# Side-chain requirements of a minibinder against MobC

The helical surface of MobC, a plasmid mobilization relaxosome protein from Campylobacterales, poses a mixed chemical problem. Leucines and isoleucines lie among asparagines, glutamines and a histidine, so a binder must cover hydrocarbon without leaving buried polar groups unpartnered.

Target sequence: MGTIRVYLNEREQKQLKKLSLKRNESQSAVIRKLISIEKYAKTLEVLEKNNEINVEYLYHIAQCGNNLNQIAYHLNIGIESPYQTENRLPKLINELTQILNEHQEQIKNKAIKTNINKKIKRLNNETLQEKEMAQGEEI

Starting 87-residue minibinder: SEKKFRLQILKAIFLAALIMFLIESDEFSDDEIEELYIEAIKWGQGDPPSPKLKKFLKSPEFISKVKKYFPNLDLEKHKDDIEEVLS

The predicted pose of the binder on its target:
């Protein structure tokens, strides 16, 4: 068991402290949980790009994935999950379905807005690239 | 029952994997992906999976994602239960 030193900027430190307090967990425990969801990193990156204000949404999806993977381990070895309640699995399925429905709606709305934003971003990148090339040519 | 619980777990796992796959595919403008969204929502709401959704959930492409997202799940050991969930 070892320790490591990491550098976090002020924003990252603030966010880690907020997560630690909100979840009533040590900062170390929060970090270990975030590391455990690395296998969902691609999914989290897409959600972050599409949803600037829903950090809890990203965290919730990854935690559902970790919980289900833990339950899958119990399923493999023939042990029923000890934390199944009458409402927990149906509630989880309903929550997953709501995530899918909300994401579909965001894609529909964002497709219109994103096409405009992608065109603007492409034009801005081309302008910046042309400016950089013009500066290099003068120099 | 024990079997009902197992089937609910497997449905939740496959639904979660499907959600992650569809989120990662949000750059696709393919009509097939849009239809999968609709069919996935219906399946999560309690409808049996459509033939098209069933075919996709059994595809090698999707199964490789299930293995990636849920490495603890032994698909071969639970193949009969998985077939039942997807029926």
């Amino acid at each position: 068991m070892g320790t490591i030193r990491v550098y976090l900027n002020e924003r990252e430190q603030k966010q880690l402290k907020k997560l630690s307090l909100k979840r009533n967990e040590s900062q170390s425990a929060v970090i270990r949980k975030l590391i455990s969801i690395e296998k969902y990193a691609k999914t989290l990156e897409v959600l972050e790009k599409n949803n600037e204000i829903n950090v809890e949404y990203l965290y919730h999806i990854a935690q559902c994935g970790n919980n289900l993977n833990q339950i899958a381990y119990h399923l493999n070895i023939g042990i029923e999950s000890p934390y199944q309640t009458e409402n927990r699995l149906p509630k989880l399925i309903n929550e997953l379905t709501q995530i899918l429905n909300e994401h579909q709606e965001q894609i529909k709305n964002k497709a219109i807005k994103t096409n405009i934003n992608k065109k603007i971003k492409r034009l801005n990148n081309e302008t910046l690239q042309e400016k950089e090339m013009a500066q290099g040519e003068e120099i | 029952s024990e079997k009902k619980f197992r089937l609910q777990i497997l449905k939740a796992i496959f639904l979660a994997a499907l959600i992650m796959f569809l989120i990662e595919s949000d750059e696709f403008s393919d009509d097939e992906i849009e239809e999968l969204y609709i069919e996935a929502i219906k399946w999560g709401q309690g409808d049996p999976p459509s033939p098209k959704l069933k075919k996709f959930l059994k595809s090698p492409e999707f199964i490789s994602k299930v293995k990636k997202y849920f490495p603890n799940l032994d698909l071969e050991k639970h193949k009969d239960d998985i077939e039942e969930v997807l029926s």

All structures and outcomes here are computed, and none is confirmed by experiment. Each mutant derives from the parent, the best design up to that point, and swaps always refer to the binder.

## 1. Leu10Lys/Ala12Gly/Leu15Phe/Ala16Glu

Leu10Lys/Ala12Gly/Leu15Phe/Ala16Glu ranks far worse than the starting design. In the parent's first helix, Leu10 touches target Leu75, while Leu15 and Ala16 meet target Leu96. The mutant cannot be placed reliably. Charges beside these leucines are plausibly costly, and glycine may loosen the helix.

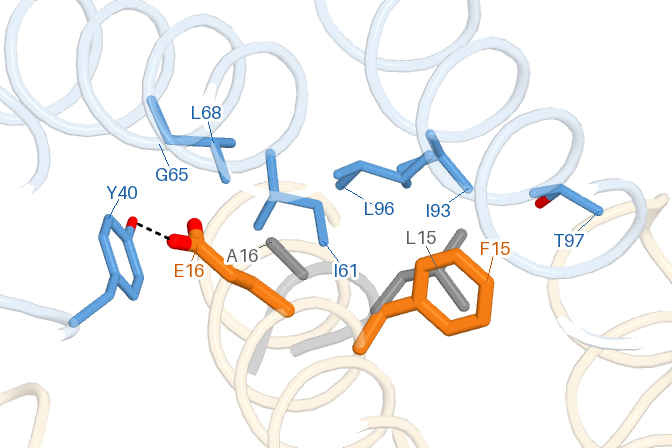
Ala16Glu and Leu15Phe near target Leu68, Ile93 and Leu96, with old side chains gray, new ones orange and target residues blue. In every panel, a dashed line is a polar contact in that particular model; the discussion ignores those that don't recur across predictions.

## 2. Leu10Lys/Leu15Ile/Asp26Ser/Asn72Tyr

Leu10Lys/Leu15Ile/Asp26Ser/Asn72Tyr gives a predicted loss. The parent's loop residue Asn72 hydrogen-bonds with target Asn69 and Asn76, partly through its backbone. Tyrosine may disturb this arrangement, and lysine again replaces a leucine facing target Leu75, but the modelled complex is too uncertain to confirm either explanation.

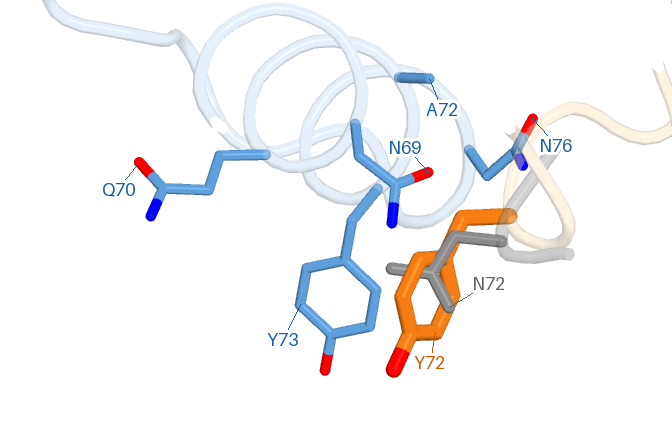
Asn72Tyr beside target Asn69, Tyr73 and Asn76.

## 3. Ile23Tyr/Asp26Leu/Ala40Gln/Asp74Ser

Ile23Tyr/Asp26Leu/Ala40Gln/Asp74Ser is expected to be a much weaker binder. In the parent, Ile23 fits among target Thr43, Val46, Leu47 and His103, and Ala40 of helix 2 rests on target Leu100. Larger residues could crowd both sites, although no dependable binding geometry emerges.

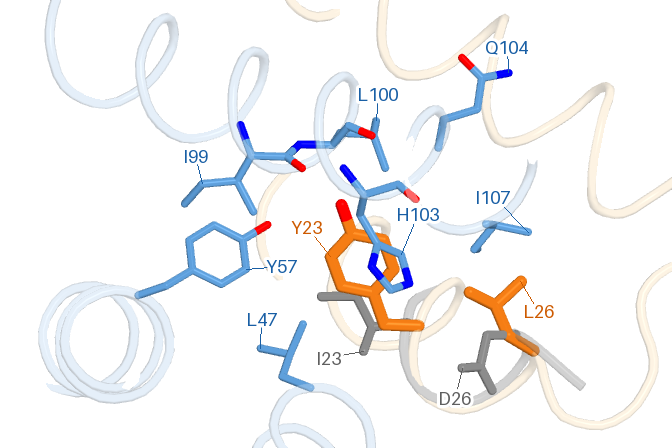
Ile23Tyr and Asp26Leu, overlaid on the parent's pose, near target Leu47, His103 and Ile107.

## 4. Ala16Tyr/Leu22Ser/Tyr37Ser/Tyr69Gln

Ala16Tyr/Leu22Ser/Tyr37Ser/Tyr69Gln ranks better and becomes the parent. Where binder Ala16 reaches only target Leu96, Tyr16 also covers target Ile61, Cys64, Gly65 and Leu68, and hydrogen-bonds to target Tyr40 and the Ile61 backbone. Glycine's lack of a side chain probably leaves room for the ring.

Binder Ser22 adds a backbone hydrogen bond to target His103, whereas Ser37 gives up tyrosine's bond to that histidine and Gln69 only grazes target Tyr40. Tyr16 is a likely contributor, but these swaps are not tested separately.

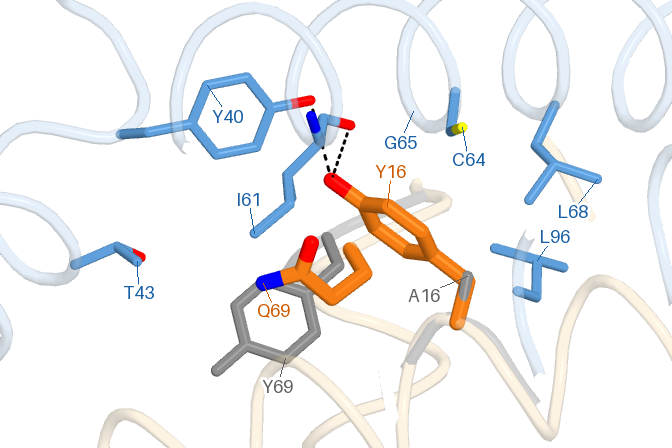
Ala16Tyr and Tyr69Gln with target Tyr40, Ile61, Gly65 and Leu68.

## 5. Ile19Arg/Glu34Leu/Ala40Leu/Asp74Tyr

A large predicted loss follows Ile19Arg/Glu34Leu/Ala40Leu/Asp74Tyr. The parent's Ile19 sits against target Leu96, Ile99 and Leu100, a nonpolar patch that presumably suits arginine poorly. Binder Leu34 also cannot reproduce glutamate's hydrogen bond to target Gln104. The mutant's own contacts remain uncertain.

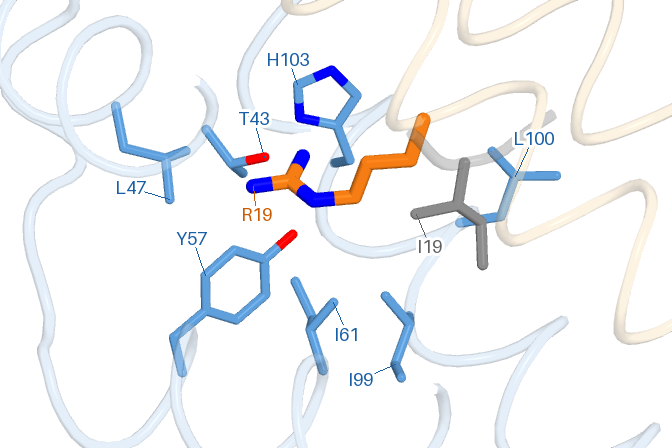
Ile19Arg, overlaid on the parent's pose, near target Ile99, Leu100 and His103.

## 6. Glu2Phe/Phe5Pro/Arg6Val/Phe70Tyr

Glu2Phe/Phe5Pro/Arg6Val/Phe70Tyr ranks below the parent. Binder Phe5 spans target Ser81, Tyr83, Gln84 and Leu89, of which proline retains only Gln84. Binder Tyr70 keeps the contacts with target Leu68 and Asn69 and adds Ala72. Proline may distort the start of helix 1, though the contacts single out no cause.

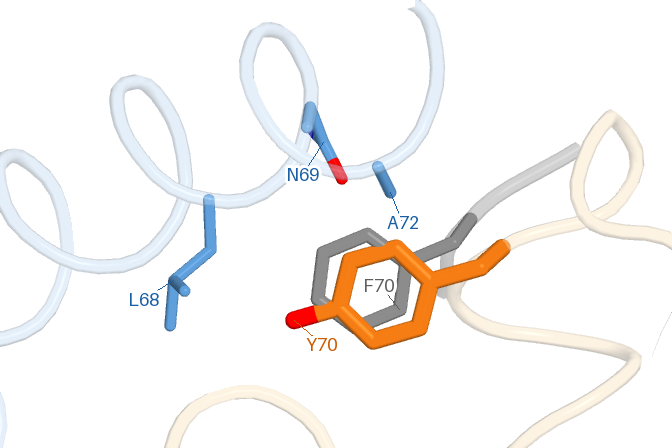
Phe70Tyr beside target Leu68, Asn69 and Ala72.

## 7. Ser22Asp/Asp30Asn/Ile41Val/Phe70Tyr

Weaker binding is predicted for Ser22Asp/Asp30Asn/Ile41Val/Phe70Tyr. Binder Asp22 loses the backbone bond to target His103, and neutral Asn30 forfeits a salt bridge with target Lys110. The shorter Val41 no longer reaches target Thr97 or Gln104, and Tyr70 leaves target Asn69. These losses may accumulate.

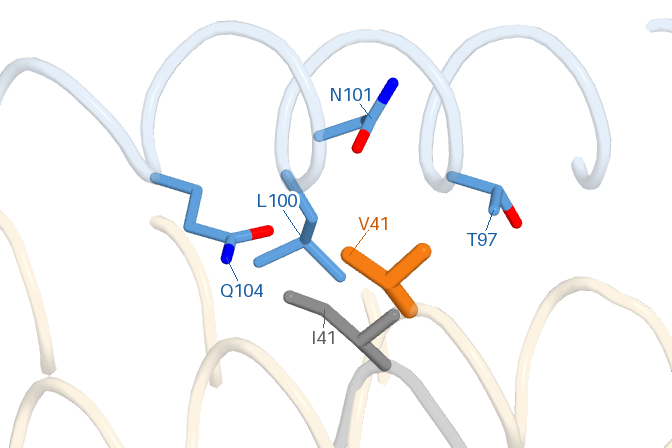
Ile41Val facing target Thr97, Leu100, Asn101 and Gln104.

## 8. Tyr16Asn/Glu34Tyr/Ile41Ala/Lys77Ala

Tyr16Asn/Glu34Tyr/Ile41Ala/Lys77Ala ranks worse. Binder Asn16 preserves the hydrogen bond to the target Ile61 backbone but stops packing against target Ile61, Cys64 and Gly65, suggesting that the ring itself matters. However, binder Ala41 also scarcely reaches the target, and Ala77 loses a bond to the target Asn76 backbone.

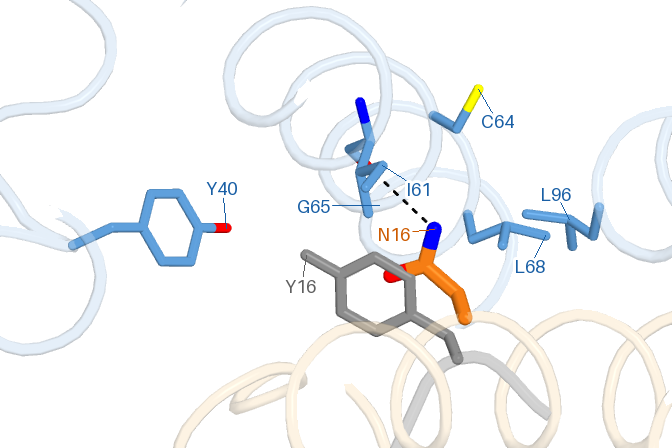
Tyr16Asn among target Ile61, Cys64, Gly65 and Leu68.

## 9. Ile9Leu/Ile19Lys/Phe70Ile/Asp74Ala

Ile9Leu/Ile19Lys/Phe70Ile/Asp74Ala brings a predicted loss. Binder Lys19 finds hydrogen bonds to target Tyr57 and His103 but leaves Leu96, and those bonds may not repay the cost of partly burying a charge. Meanwhile, binder Leu9 loses target Leu75, and Ala74 lacks the backbone bond to target Asn76.

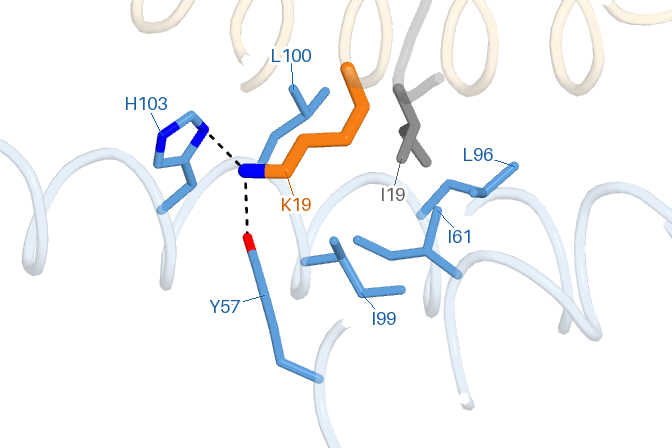
Ile19Lys with target Tyr57, Leu96, Ile99 and His103.

## 10. Phe5Tyr/Glu24Trp/Gly44Leu/His78Trp

Phe5Tyr/Glu24Trp/Gly44Leu/His78Trp is expected to be a weaker binder. Binder Tyr5 retains only target Leu89, and Trp24 trades a hydrogen bond to target Thr43 for contact with target Leu58. Binder Leu44 reaches target Thr97 and Leu100, yet helix 1 loses contacts with target Leu75, Leu96 and Leu100, perhaps because the added bulk shifts it.

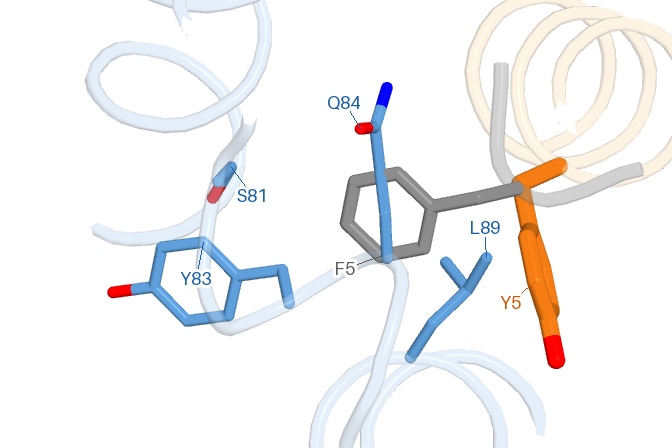
Phe5Tyr near target Ser81, Tyr83, Gln84 and Leu89.

## 11. Phe5Leu/Gln8Met/Glu34Tyr/Gly44Leu

With Phe5Leu/Gln8Met/Glu34Tyr/Gly44Leu, the design ranks far worse. Binder Leu5 moves to target Ile79 and Glu86, Met8 loses target Ile93, and Tyr34 gains packing but drops the hydrogen bond to target Gln104. Binder Leu18 again parts from target Leu100, so Leu44 may be acting as a wedge.

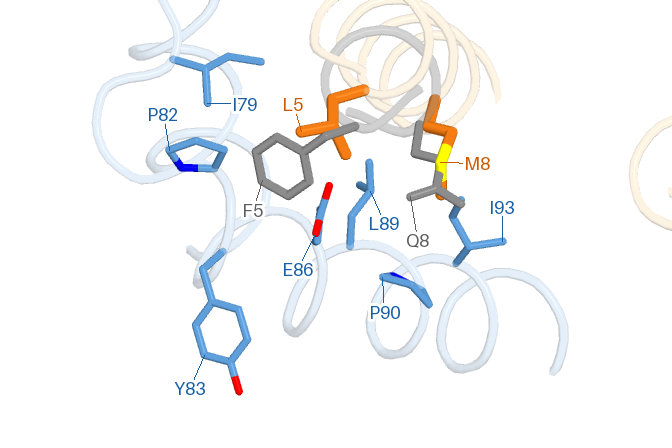
Phe5Leu and Gln8Met with target Ile79, Glu86, Leu89 and Ile93.

## 12. Tyr16Ile/Ile38Gln/Ile41Gln/Asn72Val

Tyr16Ile/Ile38Gln/Ile41Gln/Asn72Val produces a large predicted loss. Binder Ile16 keeps most of tyrosine's packing, but neither covers target Gly65 nor hydrogen-bonds to target Tyr40 and Ile61. Hydrophobicity alone therefore seems insufficient here. Binder Gln41 bonds to target Gln104 while bringing an amide against target Leu100, another possible cost.

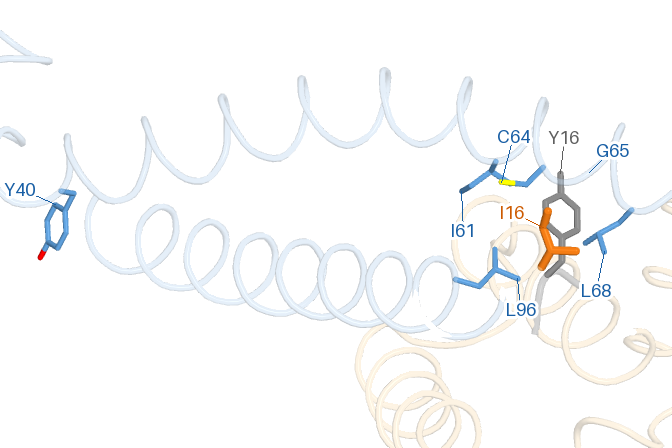
Tyr16Ile among target Tyr40, Ile61, Gly65 and Leu96.

## 13. Lys11Phe/Met20Tyr/Ser22His/Ser37Asn

Lys11Phe/Met20Tyr/Ser22His/Ser37Asn ranks worse than the parent. Binder Phe11 meets target Ile93, just as lysine does, and Tyr20 exchanges target Tyr40 and Thr43 for Ile61. Binder His22 loses the bond to target His103. New hydrogen bonds from binder Asn37 to target Gln104 and the Leu100 backbone apparently do not compensate.

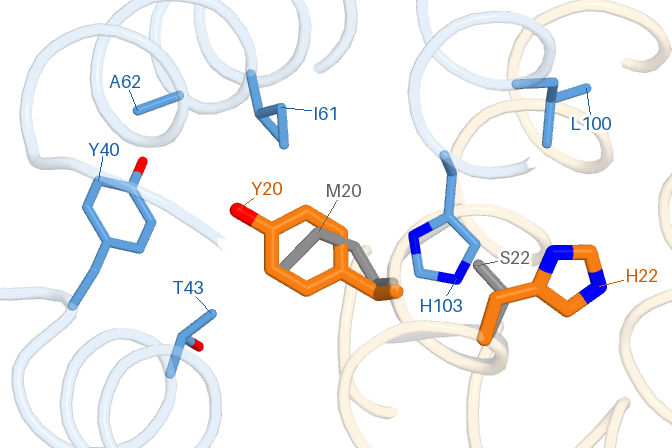
Met20Tyr and Ser22His near target Tyr40, Thr43, Ile61 and His103.

## 14. Phe5Ser/Ile33Val/Glu34Ile/Ser64Glu

Phe5Ser/Ile33Val/Glu34Ile/Ser64Glu yields a predicted gain, and all four swaps are carried forward. Binder Ser5 replaces broad aromatic packing with a hydrogen bond to target Gln84. Binder Ile34 leaves target Gln104 to lie against target Ile107 and Lys108, while Val33 stays on that same isoleucine. Binder Glu64 makes no lasting contact. Positions 5 and 34 are thus the likeliest contributors, in unknown proportions.

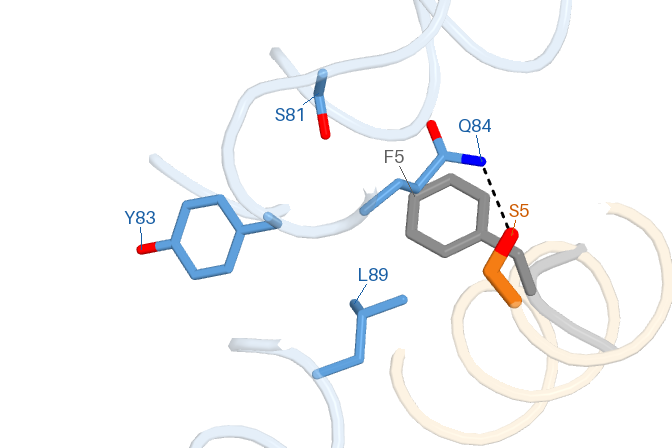
Phe5Ser near target Ser81, Tyr83, Gln84 and Leu89.

## 15. Gln8Trp/Met20Tyr/Ile34Gln/Asp74Asn

Much weaker binding is expected from Gln8Trp/Met20Tyr/Ile34Gln/Asp74Asn. Binder Trp8 adds contact with target Pro90, and Tyr20 settles on target Ile61. However, binder Ser5 loses its bond to target Gln84, and Gln34 no longer meets target Lys108. Erosion of the parent's newly acquired contacts may outweigh the added packing.

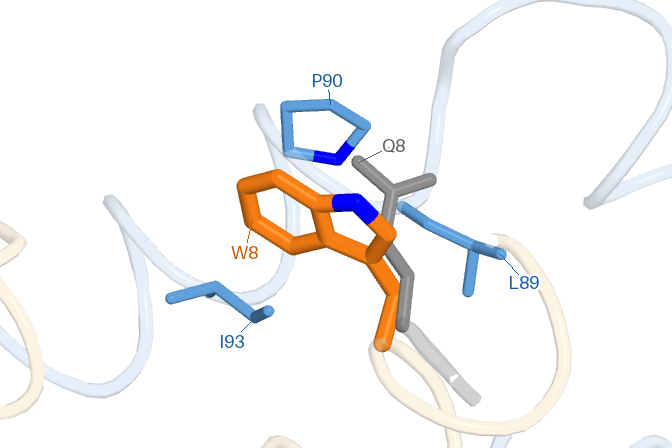
Gln8Trp beside target Leu89, Pro90 and Ile93.

## 16. Ser5Leu/Tyr16Phe/Glu24Asn/Val33Gln

Ser5Leu/Tyr16Phe/Glu24Asn/Val33Gln ranks worse. Binder Phe16 preserves all of tyrosine's packing partners but lacks the hydroxyl that bonds to the target Ile61 backbone. Binder Leu5 likewise gives up the bond to target Gln84. Either loss could matter, despite a new hydrogen bond from binder Asn24 to target Thr43.

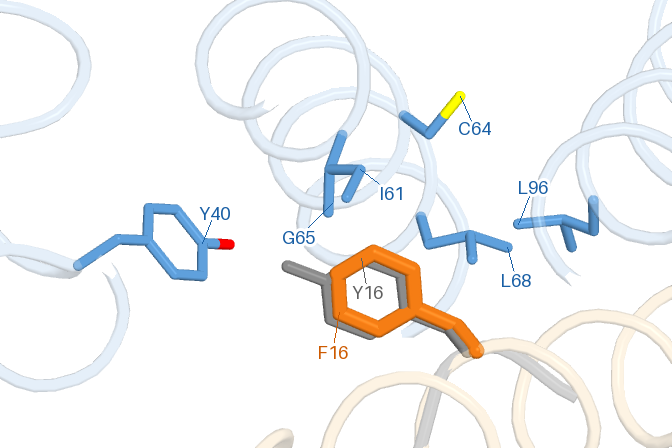
Tyr16Phe among target Ile61, Cys64, Gly65 and Leu68.

## 17. Lys11Leu/Leu15Ala/Ile23Val/Lys77Thr

For Lys11Leu/Leu15Ala/Ile23Val/Lys77Thr, the predicted loss is large. The parent's Leu15 touches target Leu96, its Ile23 meets target His103, and its Lys77 bonds to the target Asn76 backbone. Shorter side chains may fail to span these gaps, but the mutant has no trustworthy placement in which to check.

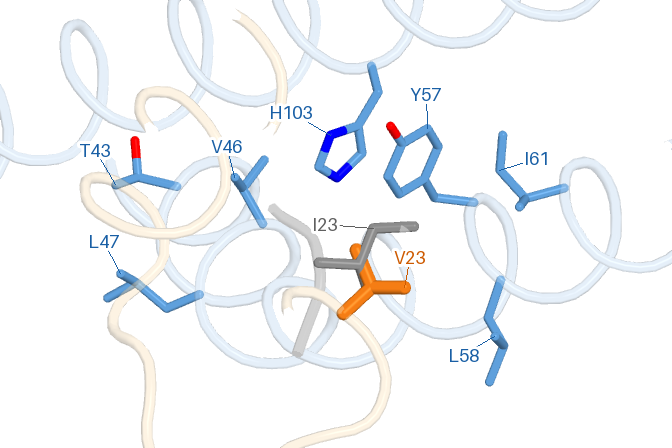
Ile23Val near target Thr43, Leu47 and His103.

## 18. Ser5Leu/Arg6Ile/Gln8Met/Asn72Asp

Ser5Leu/Arg6Ile/Gln8Met/Asn72Asp is expected to bind more weakly. Binder Leu5 touches target Ile79, Pro82, Glu86 and Leu89 instead of bonding to Gln84, and Met8 adds target Pro90. In the binder loop, Asp72 leaves target Tyr73 and takes over from Asp74 in backbone bonding to target Asn76. Extra hydrocarbon early in helix 1 seems a poor substitute for serine's polar contact.

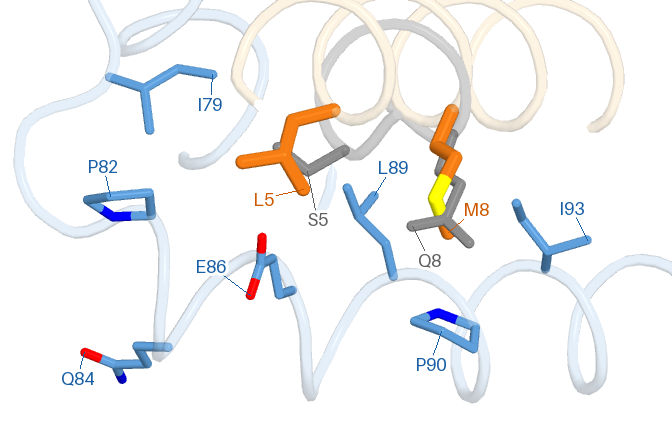
Ser5Leu and Gln8Met with target Ile79, Gln84, Leu89 and Pro90.

## 19. Ile13Tyr/Ile19Gln/Glu24Ala/Phe70Val

Ile13Tyr/Ile19Gln/Glu24Ala/Phe70Val ranks far worse. Binder Tyr13 hydrogen-bonds to the target Leu68 backbone, and Gln19 to target Tyr57. Yet Gln19 loses target Leu96, and binder Val70 leaves target Leu68 and only brushes Asn69. Binder position 24 has no stable contact either way. Lost hydrophobic packing plausibly outweighs the new bonds.

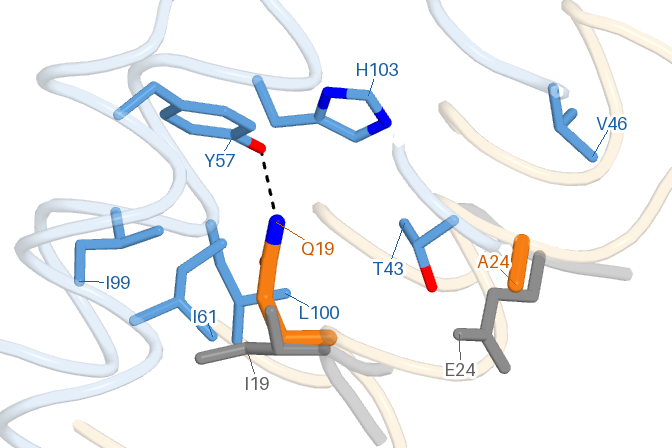
Ile19Gln and Glu24Ala near target Thr43, Tyr57, Ile99 and Leu100.

## What the target asks of a binder

The best design is mutant 14, which ranks far better than the start and combines Ala16Tyr/Leu22Ser/Tyr37Ser/Tyr69Gln with Phe5Ser/Ile33Val/Glu34Ile/Ser64Glu.

Final sequence: SEKKSRLQILKAIFLYALIMFSIESDEFSDDEVIELSIEAIKWGQGDPPSPKLKKFLKSPEFIEKVKKQFPNLDLEKHKDDIEEVLS

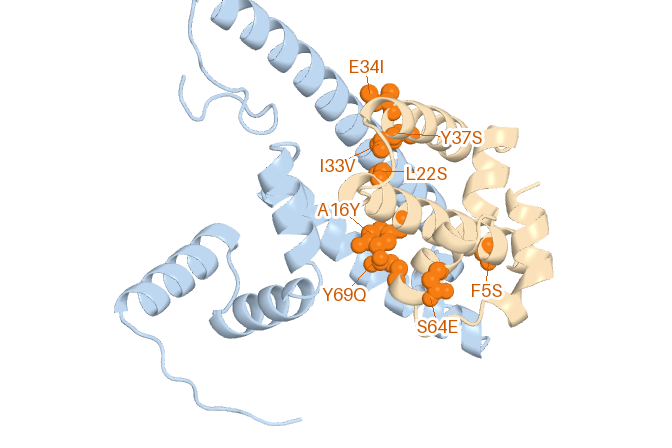
The final complex, with the target pale blue, the binder pale orange and side chains that differ from the start as orange spheres.

Because swaps occur in groups, individual preferences are inferences. The predictions favor a hydrophobic face on binder helix 1, with Ile9 and Leu10 against target Leu75, and Leu15, Leu18 and Ile19 along the target patch of Leu96, Ile99 and Leu100. At binder position 16 they favor tyrosine, whose ring covers target Gly65 while its hydroxyl reaches the target Ile61 backbone.

Toward the ends of that helix, small polar residues are preferred: Ser5 for target Gln84 and Ser22 for target His103. On helix 2, the favored side chains are aliphatic, with Val33 and Ile34 against target Ile107, and Ile41 against target Leu100. Binder Phe70 covers target Leu68, while Asp74, Lys77 and His78 supply hydrogen bonds to target Asn76.

The predictions disfavor charged or polar residues at binder position 19, lysine at 10, replacement of Tyr16, shortened side chains at 15, 23 and 41, and added bulk at 20, 40 and 44. They favor preserving the hydrophobic face and its polar anchors over adding contacts at their expense.